Side-chain swaps in a nanobody against UPF0235 protein GH150_05605

The site considered here on UPF0235 protein GH150_05605 mixes charged and nonpolar side chains across strands, a loop and a helix. A binder has to fit this uneven surface while compensating any polar groups that it separates from water. All structures and binding effects described here are model predictions, and experiments might show otherwise.

The target sequence is: MRVKVRVQPKAAREEVMEQLDGTLKVKTTAPPVKGAANRACIELLAKHFGVKRSNVRIIAGHTSRDKIVEVIGTNQV

The starting nanobody is: QVQLVETGGGSVQAGDSLTLSCAASERTESFWTIGWYRQVPGKEREPVAALFNLHGSTNYADSVEGRFTISRDNAKNTMYLRMSSLKPEDTAVYYCAAIDQNSDTLPYKYWGQGTQVTVSS

Structure prediction before any mutation:
């Protein structure tokens, strides 16, 4: 499964928000530097989808707040 | 393939209620999210409501919050939009939409053909 994600670093708390257009907004306390926000994004999405971190990967937008993320092993299969 | 078919559109008066249905050819619990959009001729489609399968959470456009309710009945593979307190500005073609595991370019991959809702003052 692929989903579009908008990351908000340096947020007051960590949160995954489902948006009206079917995308996800990911709030993280992590700073927007050197992969910290990307690692936090993967962690939060793995928790959100109930999958292992190894089953969540950013496939586009590694240096952008707008990302495409692949999620494997949702219980829909 | 997934097919979505809307029904329940029609002409009503301001203040009336109307419920739209969207029948799916696949199990509705297999979708990541389901949604309703509407389009006024000459304008882009705008999102109206969304239901996320993972936790059952719902979101609404500000213009319809408190008046419209999205729901589903997985036993019937059907999604609904209950519209109350209808206004002339709610006049549009309404589309149901869904996302599955293979959404690689857009949030909503599957779309119905649309159903017309007309609200007269």
């Amino acid at each position: 499964m692929r989903v579009k994600v908008r990351v908000q670093p340096k947020a007051a708390r960590e949160e995954v928000m489902e948006q009206l257009d079917g995308t996800l907004k990911v709030k993280t306390t992590a700073p927007p530097v050197k992969g910290a926000a990307n690692r936090a994004c993967i962690e939060l999405l793995a928790k959100h989808f109930g999958v292992k971190r190894s089953n969540v990967r950013i496939i586009a937008g590694h240096t952008s707040r707008d990302k495409i993320v692949e999620v494997i092993g949702t219980n829909q299969v | 393939q997934v097919q979505l078919v809307e029904t329940g559109g029609g002409s009503v008066q301001a203040g009336d209620s109307l419920t739209l249905s969207c029948a799916a050819s696949e199990r509705t619990e297999s979708f990541w999210t389901i949604g309703w959009y509407r389009q006024v001729p000459g304008k882009e489609r705008e999102p109206v409501a969304a239901l996320f399968n993972l936790h059952g959470s719902t979101n609404y456009a500000d213009s319809v919050e408190g008046r419209f309710t999205i729901s589903r009945d997985n036993a019937k593979n059907t999604m609904y939009l209950r519209m109350s307190s209808l206004k002339p500005e709610d006049t549009a073609v309404y589309y149901c939409a869904a996302i599955d595991q293979n959404s690689d370019t857009l949030p909503y991959k599957y779309w119905g053909q649309g159903t017309q809702v007309t609200v007269s003052s």

Numbering is sequential along each chain and follows no antibody scheme. Each candidate is made from, and compared with, the parent sequence, meaning the best design so far. The starting nanobody cannot be placed reliably on the target.

The first candidate swaps binder tryptophan 32 to phenylalanine, asparagine 59 to tyrosine and serine 103 to tryptophan, and it is disfavored by the calculation. These positions lie in the binding loops CDR1, CDR2 and CDR3, respectively. Neither design has a dependable pose, so contacts cannot explain the loss.

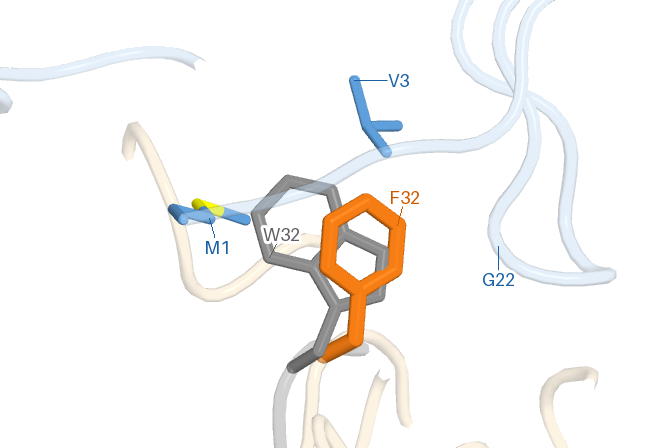
Tryptophan 32 to phenylalanine, with the old binder laid onto the new pose, showing the old side chain in gray, the new in orange, and target Met1, Val3 and Gly22 in blue. Only one of the repeated predictions is pictured each time, with dashes for its possible hydrogen bonds; some don't hold up in repeat predictions, and the text doesn't count them.

Swapping phenylalanine 52 to asparagine in CDR2 underperforms in silico. An aromatic ring gives way to a small polar amide, but the binding geometry remains too uncertain to say what is lost.

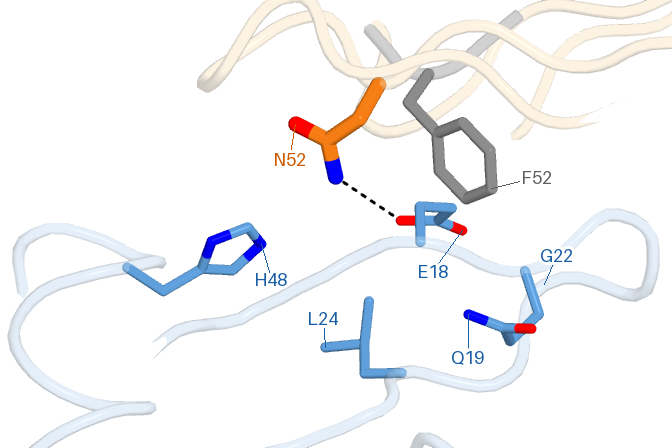
Phenylalanine 52 to asparagine, with target Glu18, Gln19, Gly22, Leu24 and His48.

Glutamate 29 to aspartate in CDR1, combined with aspartate 104 to asparagine and proline 107 to aspartate in CDR3, comes out about level in the prediction. Rearranging these charges leaves the pose unresolved, and the parent sequence stays.

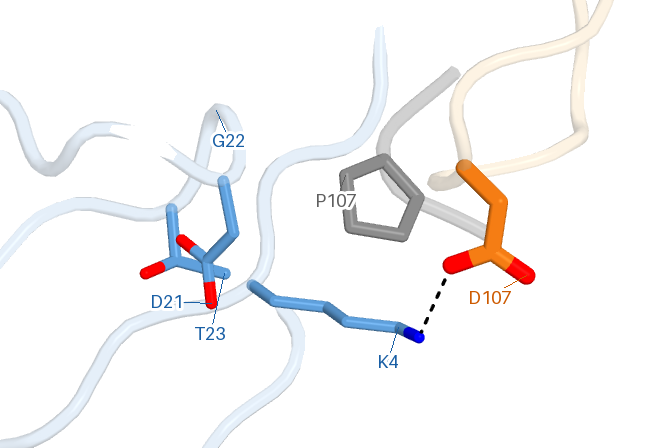
Proline 107 to aspartate, with target Lys4, Asp21, Gly22 and Thr23.

Changing tryptophan 32 to arginine in CDR1 makes little difference to the calculation. With neither version settled on the target, this says little about whether the position suits an aromatic ring or a charge. The swap is not kept.

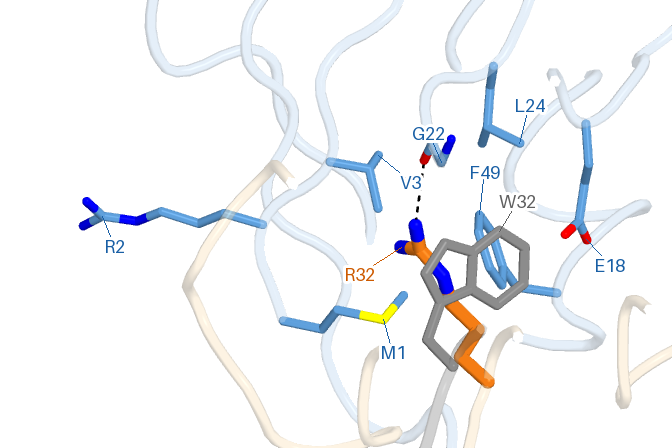
Tryptophan 32 to arginine, with target residues including Val3, Gly22 and Leu24.

A candidate with serine 103 to glycine in CDR3 performs much like the parent sequence in silico. Removing the side chain allows more backbone freedom but yields no trustworthy placement, and serine stays.

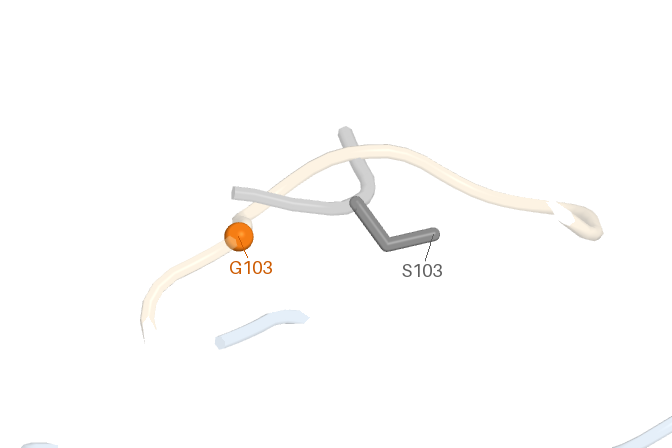
Serine 103 to glycine, with the old binder laid onto the new pose and no target residue near enough to draw.

Swapping asparagine 59 to valine in CDR2 is favored by the calculation. The nanobody now adopts a credible pose, with its Val59 against target Leu20 in a loop. A compact nonpolar side chain plausibly suits that leucine better than an amide, which is costly to bury without hydrogen-bond partners. This candidate becomes the parent sequence.

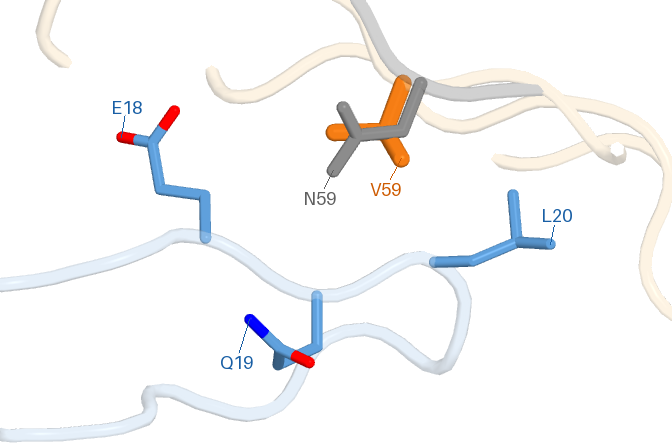
Asparagine 59 to valine, with target Glu18, Gln19 and Leu20.

The next candidate combines leucine 54 to tyrosine and histidine 55 to asparagine in CDR2 with glutamine 101 to leucine in CDR3, and it comes out far ahead in the prediction. Binder Leu54 rests on His48 and Phe49 of the target helix. Tyrosine keeps that packing, reaches target Glu18, and hydrogen bonds to both Glu18 and His48. Binder Asn55 also hydrogen bonds to Glu18, which the histidine only grazes. Binder Leu101 lies against target Arg2 and Val3, whereas the glutamine merely brushes Met1, Asn75 and Gln76.

Elsewhere, binder Val59 gains contact with target Gln19, and binder Ser57 loses its hydrogen bond to Glu18. Better polar pairing and added packing probably both help, although no swap can be credited alone. All three are carried forward.

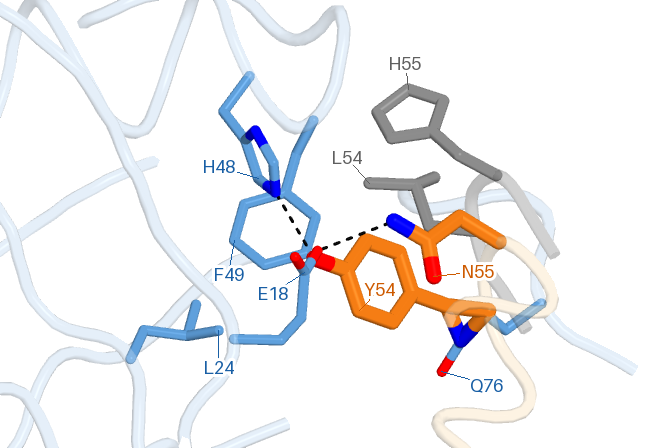
Leucine 54 to tyrosine and histidine 55 to asparagine, with target Glu18, Leu24, His48, Phe49 and Gln76.

With serine 30 to proline in CDR1, the nanobody is expected to be a much weaker binder. Neither residue keeps a steady hold on the target, so contacts do not explain this. Proline may restrict the loop to an unsuitable shape.

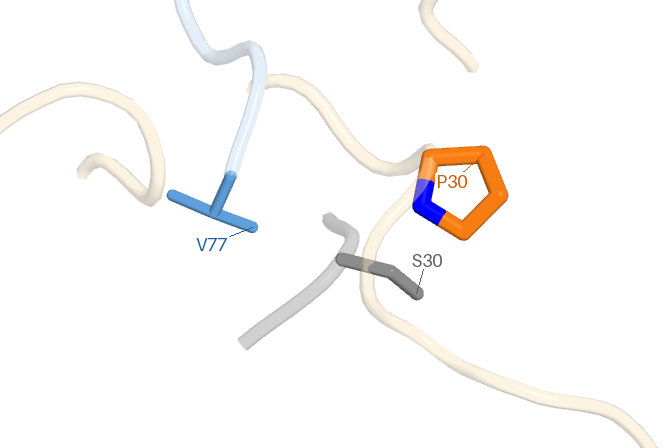
Serine 30 to proline, with target Val77.

Proline 107 to glutamine in CDR3 comes out behind in the prediction. The proline sits against target Lys4, while the glutamine finds no lasting partner and binder Leu106 takes over that contact. Binder Leu101 trades its packing on target Arg2 and Val3 for a backbone hydrogen bond with Arg2. These shifts suggest that proline helps to position the loop.

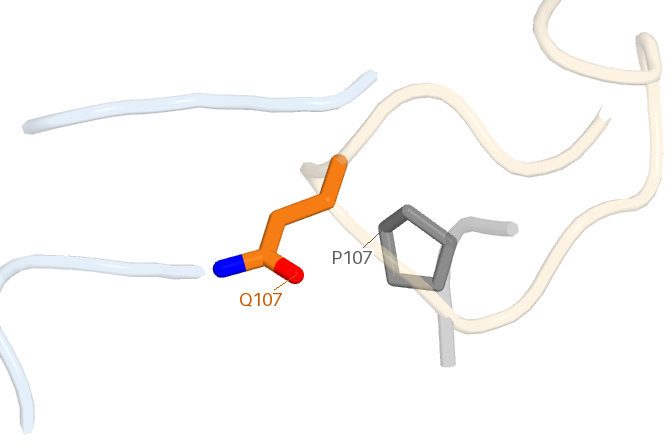
Proline 107 to glutamine, with the old binder laid onto the new pose and no target residue near enough to draw.

Together, tyrosine 54 to arginine and asparagine 55 to glycine in CDR2 and leucine 106 to glycine in CDR3 are strongly disfavored by the calculation. The swaps remove side chains that hydrogen bond to target Glu18 and His48 and cover Phe49 and Ile68, and no reliable pose remains. Losing these supports at once is a likely cause, though their shares cannot be separated.

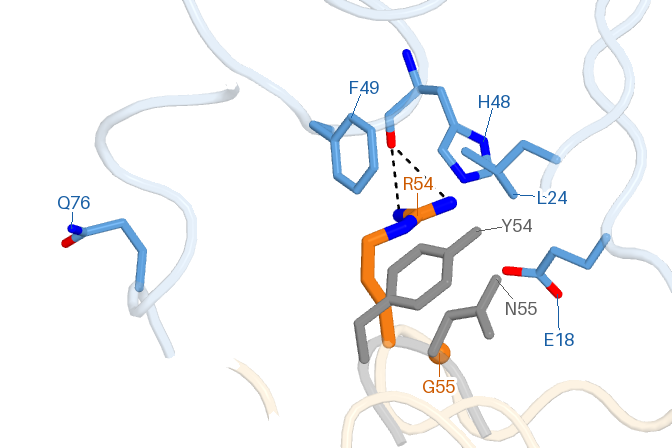
Tyrosine 54 to arginine and asparagine 55 to glycine, with target Glu18, Leu24, His48, Phe49 and Gln76.

Swapping glutamate 29 to alanine in CDR1 underperforms by a wide margin in silico. The glutamate has no persistent target contact, and the alanine only skims target Val77. Binder Leu101 loses its packing on target Arg2 and Val3, which suggests an indirect effect that the local contacts do not explain.

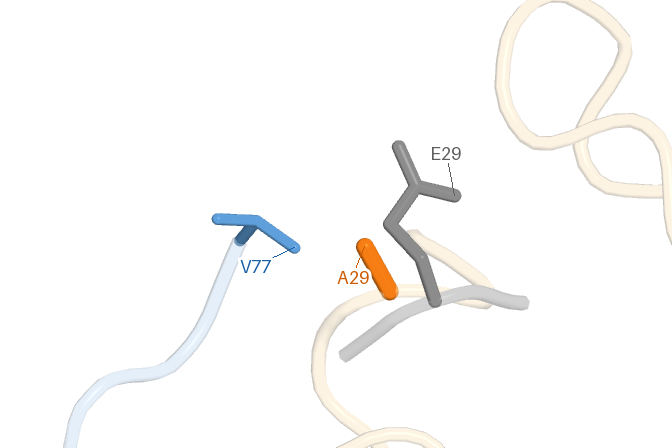
Glutamate 29 to alanine, with target Val77.

A CDR3 candidate with isoleucine 99 to tyrosine, leucine 101 to proline and serine 103 to phenylalanine is expected to be a weaker binder. The faint contacts of position 99 move from target Asp21 and Gly22 to Arg2, Val3 and Lys4. Binder Pro101 meets target Met1 and forms a backbone hydrogen bond with Arg2, but gives up leucine's packing on Arg2 and Val3. Binder Phe103 loses serine's light touch on Arg2. The added rings thus appear to find little to cover.

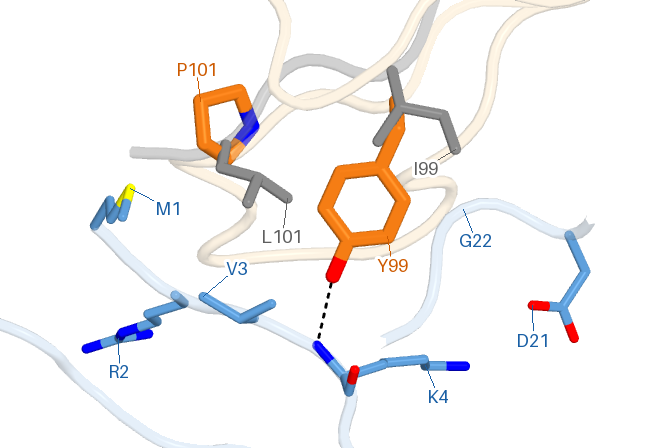
Leucine 101 to proline and isoleucine 99 to tyrosine, with target Met1 through Lys4, Asp21 and Gly22.

Threonine 105 to phenylalanine in CDR3 falls far behind in the prediction. The threonine hardly reaches target Arg2, whereas the ring lies on target Asp66, Lys67 and Ile68, and binder Tyr108 gains contact with target Asp21. These gains do not account for the result; accommodating the ring may distort the loop.

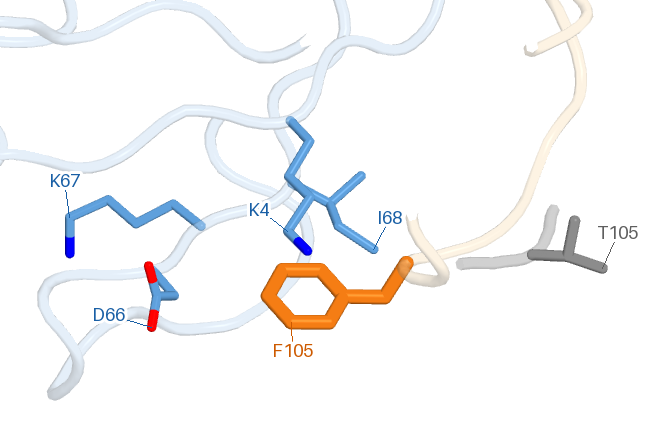
Threonine 105 to phenylalanine, with the old binder laid onto the new pose beside target Lys4, Asp66, Lys67 and Ile68.

Lysine 109 to arginine in CDR3 outperforms the parent sequence in silico. The lysine has no stable partner on the target, while the arginine hydrogen bonds to the backbone of target Asp21. Since the charge is unchanged, the benefit probably comes from the reach and hydrogen-bond geometry of the guanidinium group. The swap joins the parent sequence.

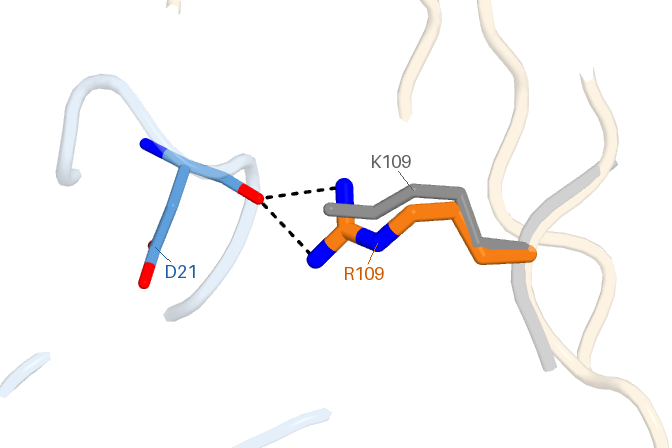
Lysine 109 to arginine, with the old binder laid onto the new pose beside target Asp21.

Threonine 33 to valine in CDR1, with asparagine 55 to aspartate and serine 57 to leucine in CDR2, is heavily disfavored by the calculation. Valine still touches target Gly22 but loses threonine's hydrogen bond to its backbone. Aspartate replaces a hydrogen bond to target Glu18 with a nearby like charge, and leucine presses on that same glutamate, which serine only brushes.

Binder Trp32 gains packing on target Met1 and Phe49, and binder Leu101 on Met1. Meanwhile, binder Phe52 leaves target Thr23, and binder Tyr54 leaves Met1 and Leu24. Poorer polar matching is a plausible cause, but no single swap is isolated.

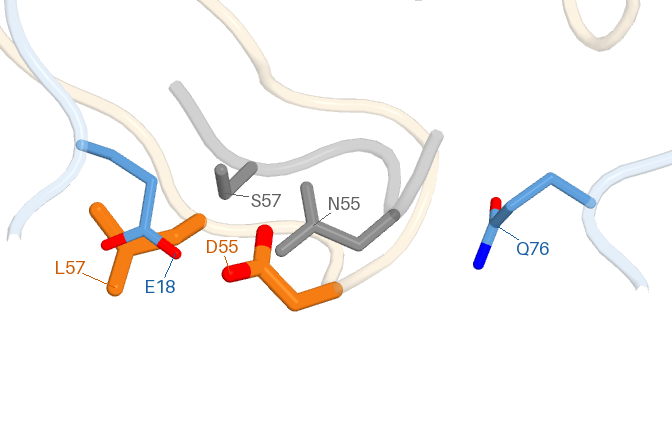
Asparagine 55 to aspartate and serine 57 to leucine, with target Glu18 and Gln76.

A candidate carrying tryptophan 32 to phenylalanine in CDR1, plus asparagine 55 to arginine and valine 59 to tryptophan in CDR2, is expected to be a far weaker binder. In the parent sequence, Trp32 covers target Val3 and Leu24 and hydrogen bonds to the Gly22 backbone. Binder Asn55 bonds to target Glu18, and binder Val59 lies along Glu18, Gln19 and Leu20. The candidate has no dependable pose, perhaps because it both removes the indole at position 32 and crowds CDR2.

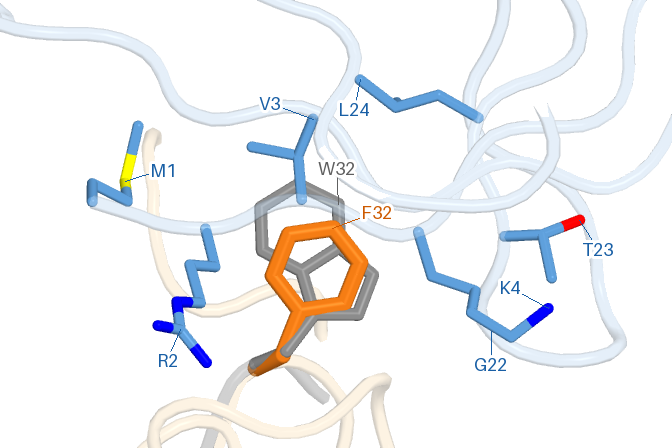
Tryptophan 32 to phenylalanine, with the variant laid onto the earlier design's pose beside target Met1 through Lys4 and Gly22 through Leu24.

Alanine 50 to valine in CDR2 underperforms in silico. Both residues contact target Leu20. Although binder Trp32 gains target Phe49, binder Tyr54 loses target Met1 and Leu24, and binder Ile99 loses target Gly22. The extra bulk seems to shift the fit without finding a new partner of its own.

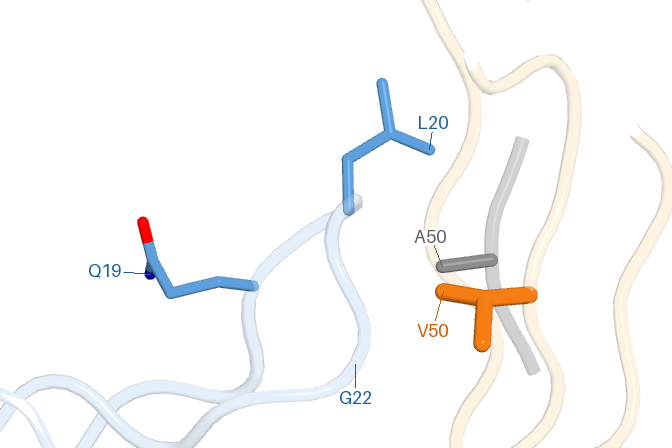
Alanine 50 to valine, with target Gln19, Leu20 and Gly22.

Swapping serine 57 to arginine in CDR2 comes out far behind in the prediction. Where serine scarcely meets target Glu18, arginine lies against it and forms a salt bridge, but binder Tyr54 loses contact with target Met1 and Leu24. Because Glu18 already has hydrogen-bond partners, the ion pair may add too little to repay the disturbed packing.

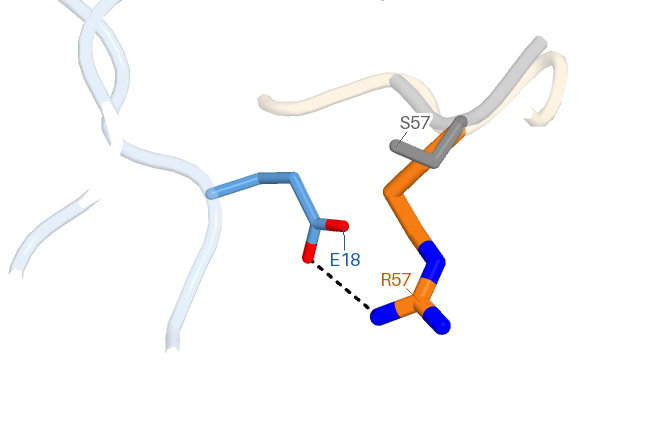
Serine 57 to arginine, with target Glu18.

Phenylalanine 52 to tryptophan in CDR2 is strongly disfavored by the calculation. Both rings cover target Glu18, Gln19, Gly22, Thr23 and Leu24, and tryptophan adds a hydrogen bond to the Gln19 backbone. Binder Trp32 gains target Met1 and Phe49, but binder Tyr54 loses Met1 and Leu24, and binder Leu101 loses target Arg2. The larger ring probably displaces its neighbors.

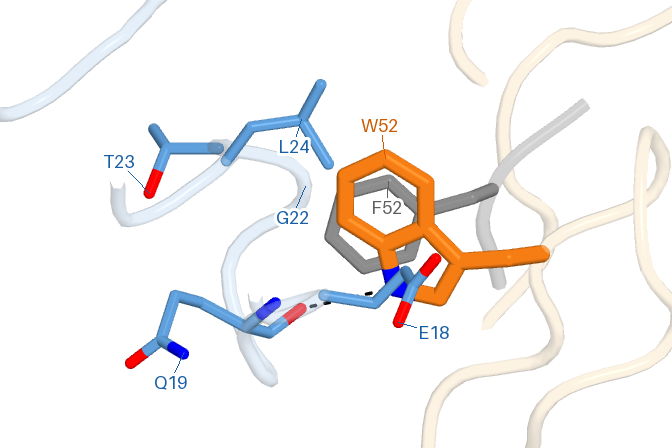
Phenylalanine 52 to tryptophan, with target Glu18, Gln19, Gly22, Thr23 and Leu24.

The best design overall carries leucine 54 to tyrosine, histidine 55 to asparagine, asparagine 59 to valine, glutamine 101 to leucine and lysine 109 to arginine. It comes out far ahead of the start in the prediction, with a confidently modelled interface.

Its sequence is: QVQLVETGGGSVQAGDSLTLSCAASERTESFWTIGWYRQVPGKEREPVAALFNYNGSTVYADSVEGRFTISRDNAKNTMYLRMSSLKPEDTAVYYCAAIDLNSDTLPYRYWGQGTQVTVSS

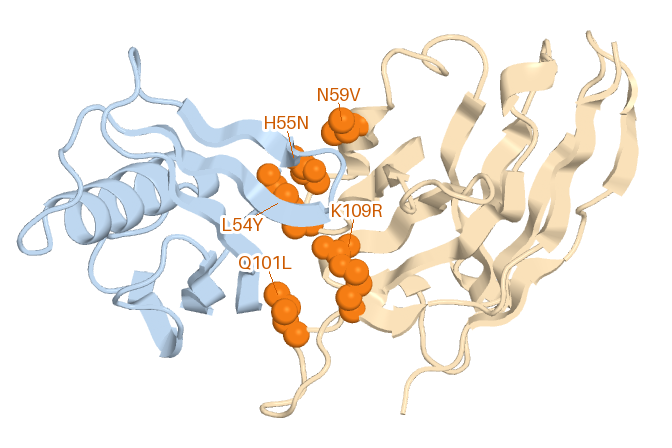
The whole final complex, with the target in pale blue, the binder in pale orange and side chains that differ from the start as orange spheres.

For this target, the predictions favor a binder that fits closely around the stretch from Glu18 to Leu24. On the binder, Trp32 and Phe52 supply aromatic packing, and phenylalanine at 52 fares better than either asparagine or tryptophan. Compact nonpolar residues, namely Ala50, Val59 and framework Pro47, meet target Leu20. Binder Tyr54 offers both a ring and hydrogen bonding between the target helix and Glu18, with neutral Asn55 as a further partner for that glutamate. Binder Trp32, Thr33 and Arg109 hydrogen bond to the target loop's backbone. In CDR3, aliphatic Ile99 and Leu101 cover target Gly22 and Arg2 through Lys4, respectively, while binder Asp104 forms a salt bridge with Arg2 and binder Tyr108 rests on target Ile68.

The predictions disfavor added bulk at binder positions 50, 52, 57 and 105, even when it brings a new hydrogen bond or salt bridge. Charge at position 55 is also suspect, though it appears only in combined swaps. They favor keeping binder Glu29, Ser30 and Pro107, which may help to shape the loops that present the contacting side chains.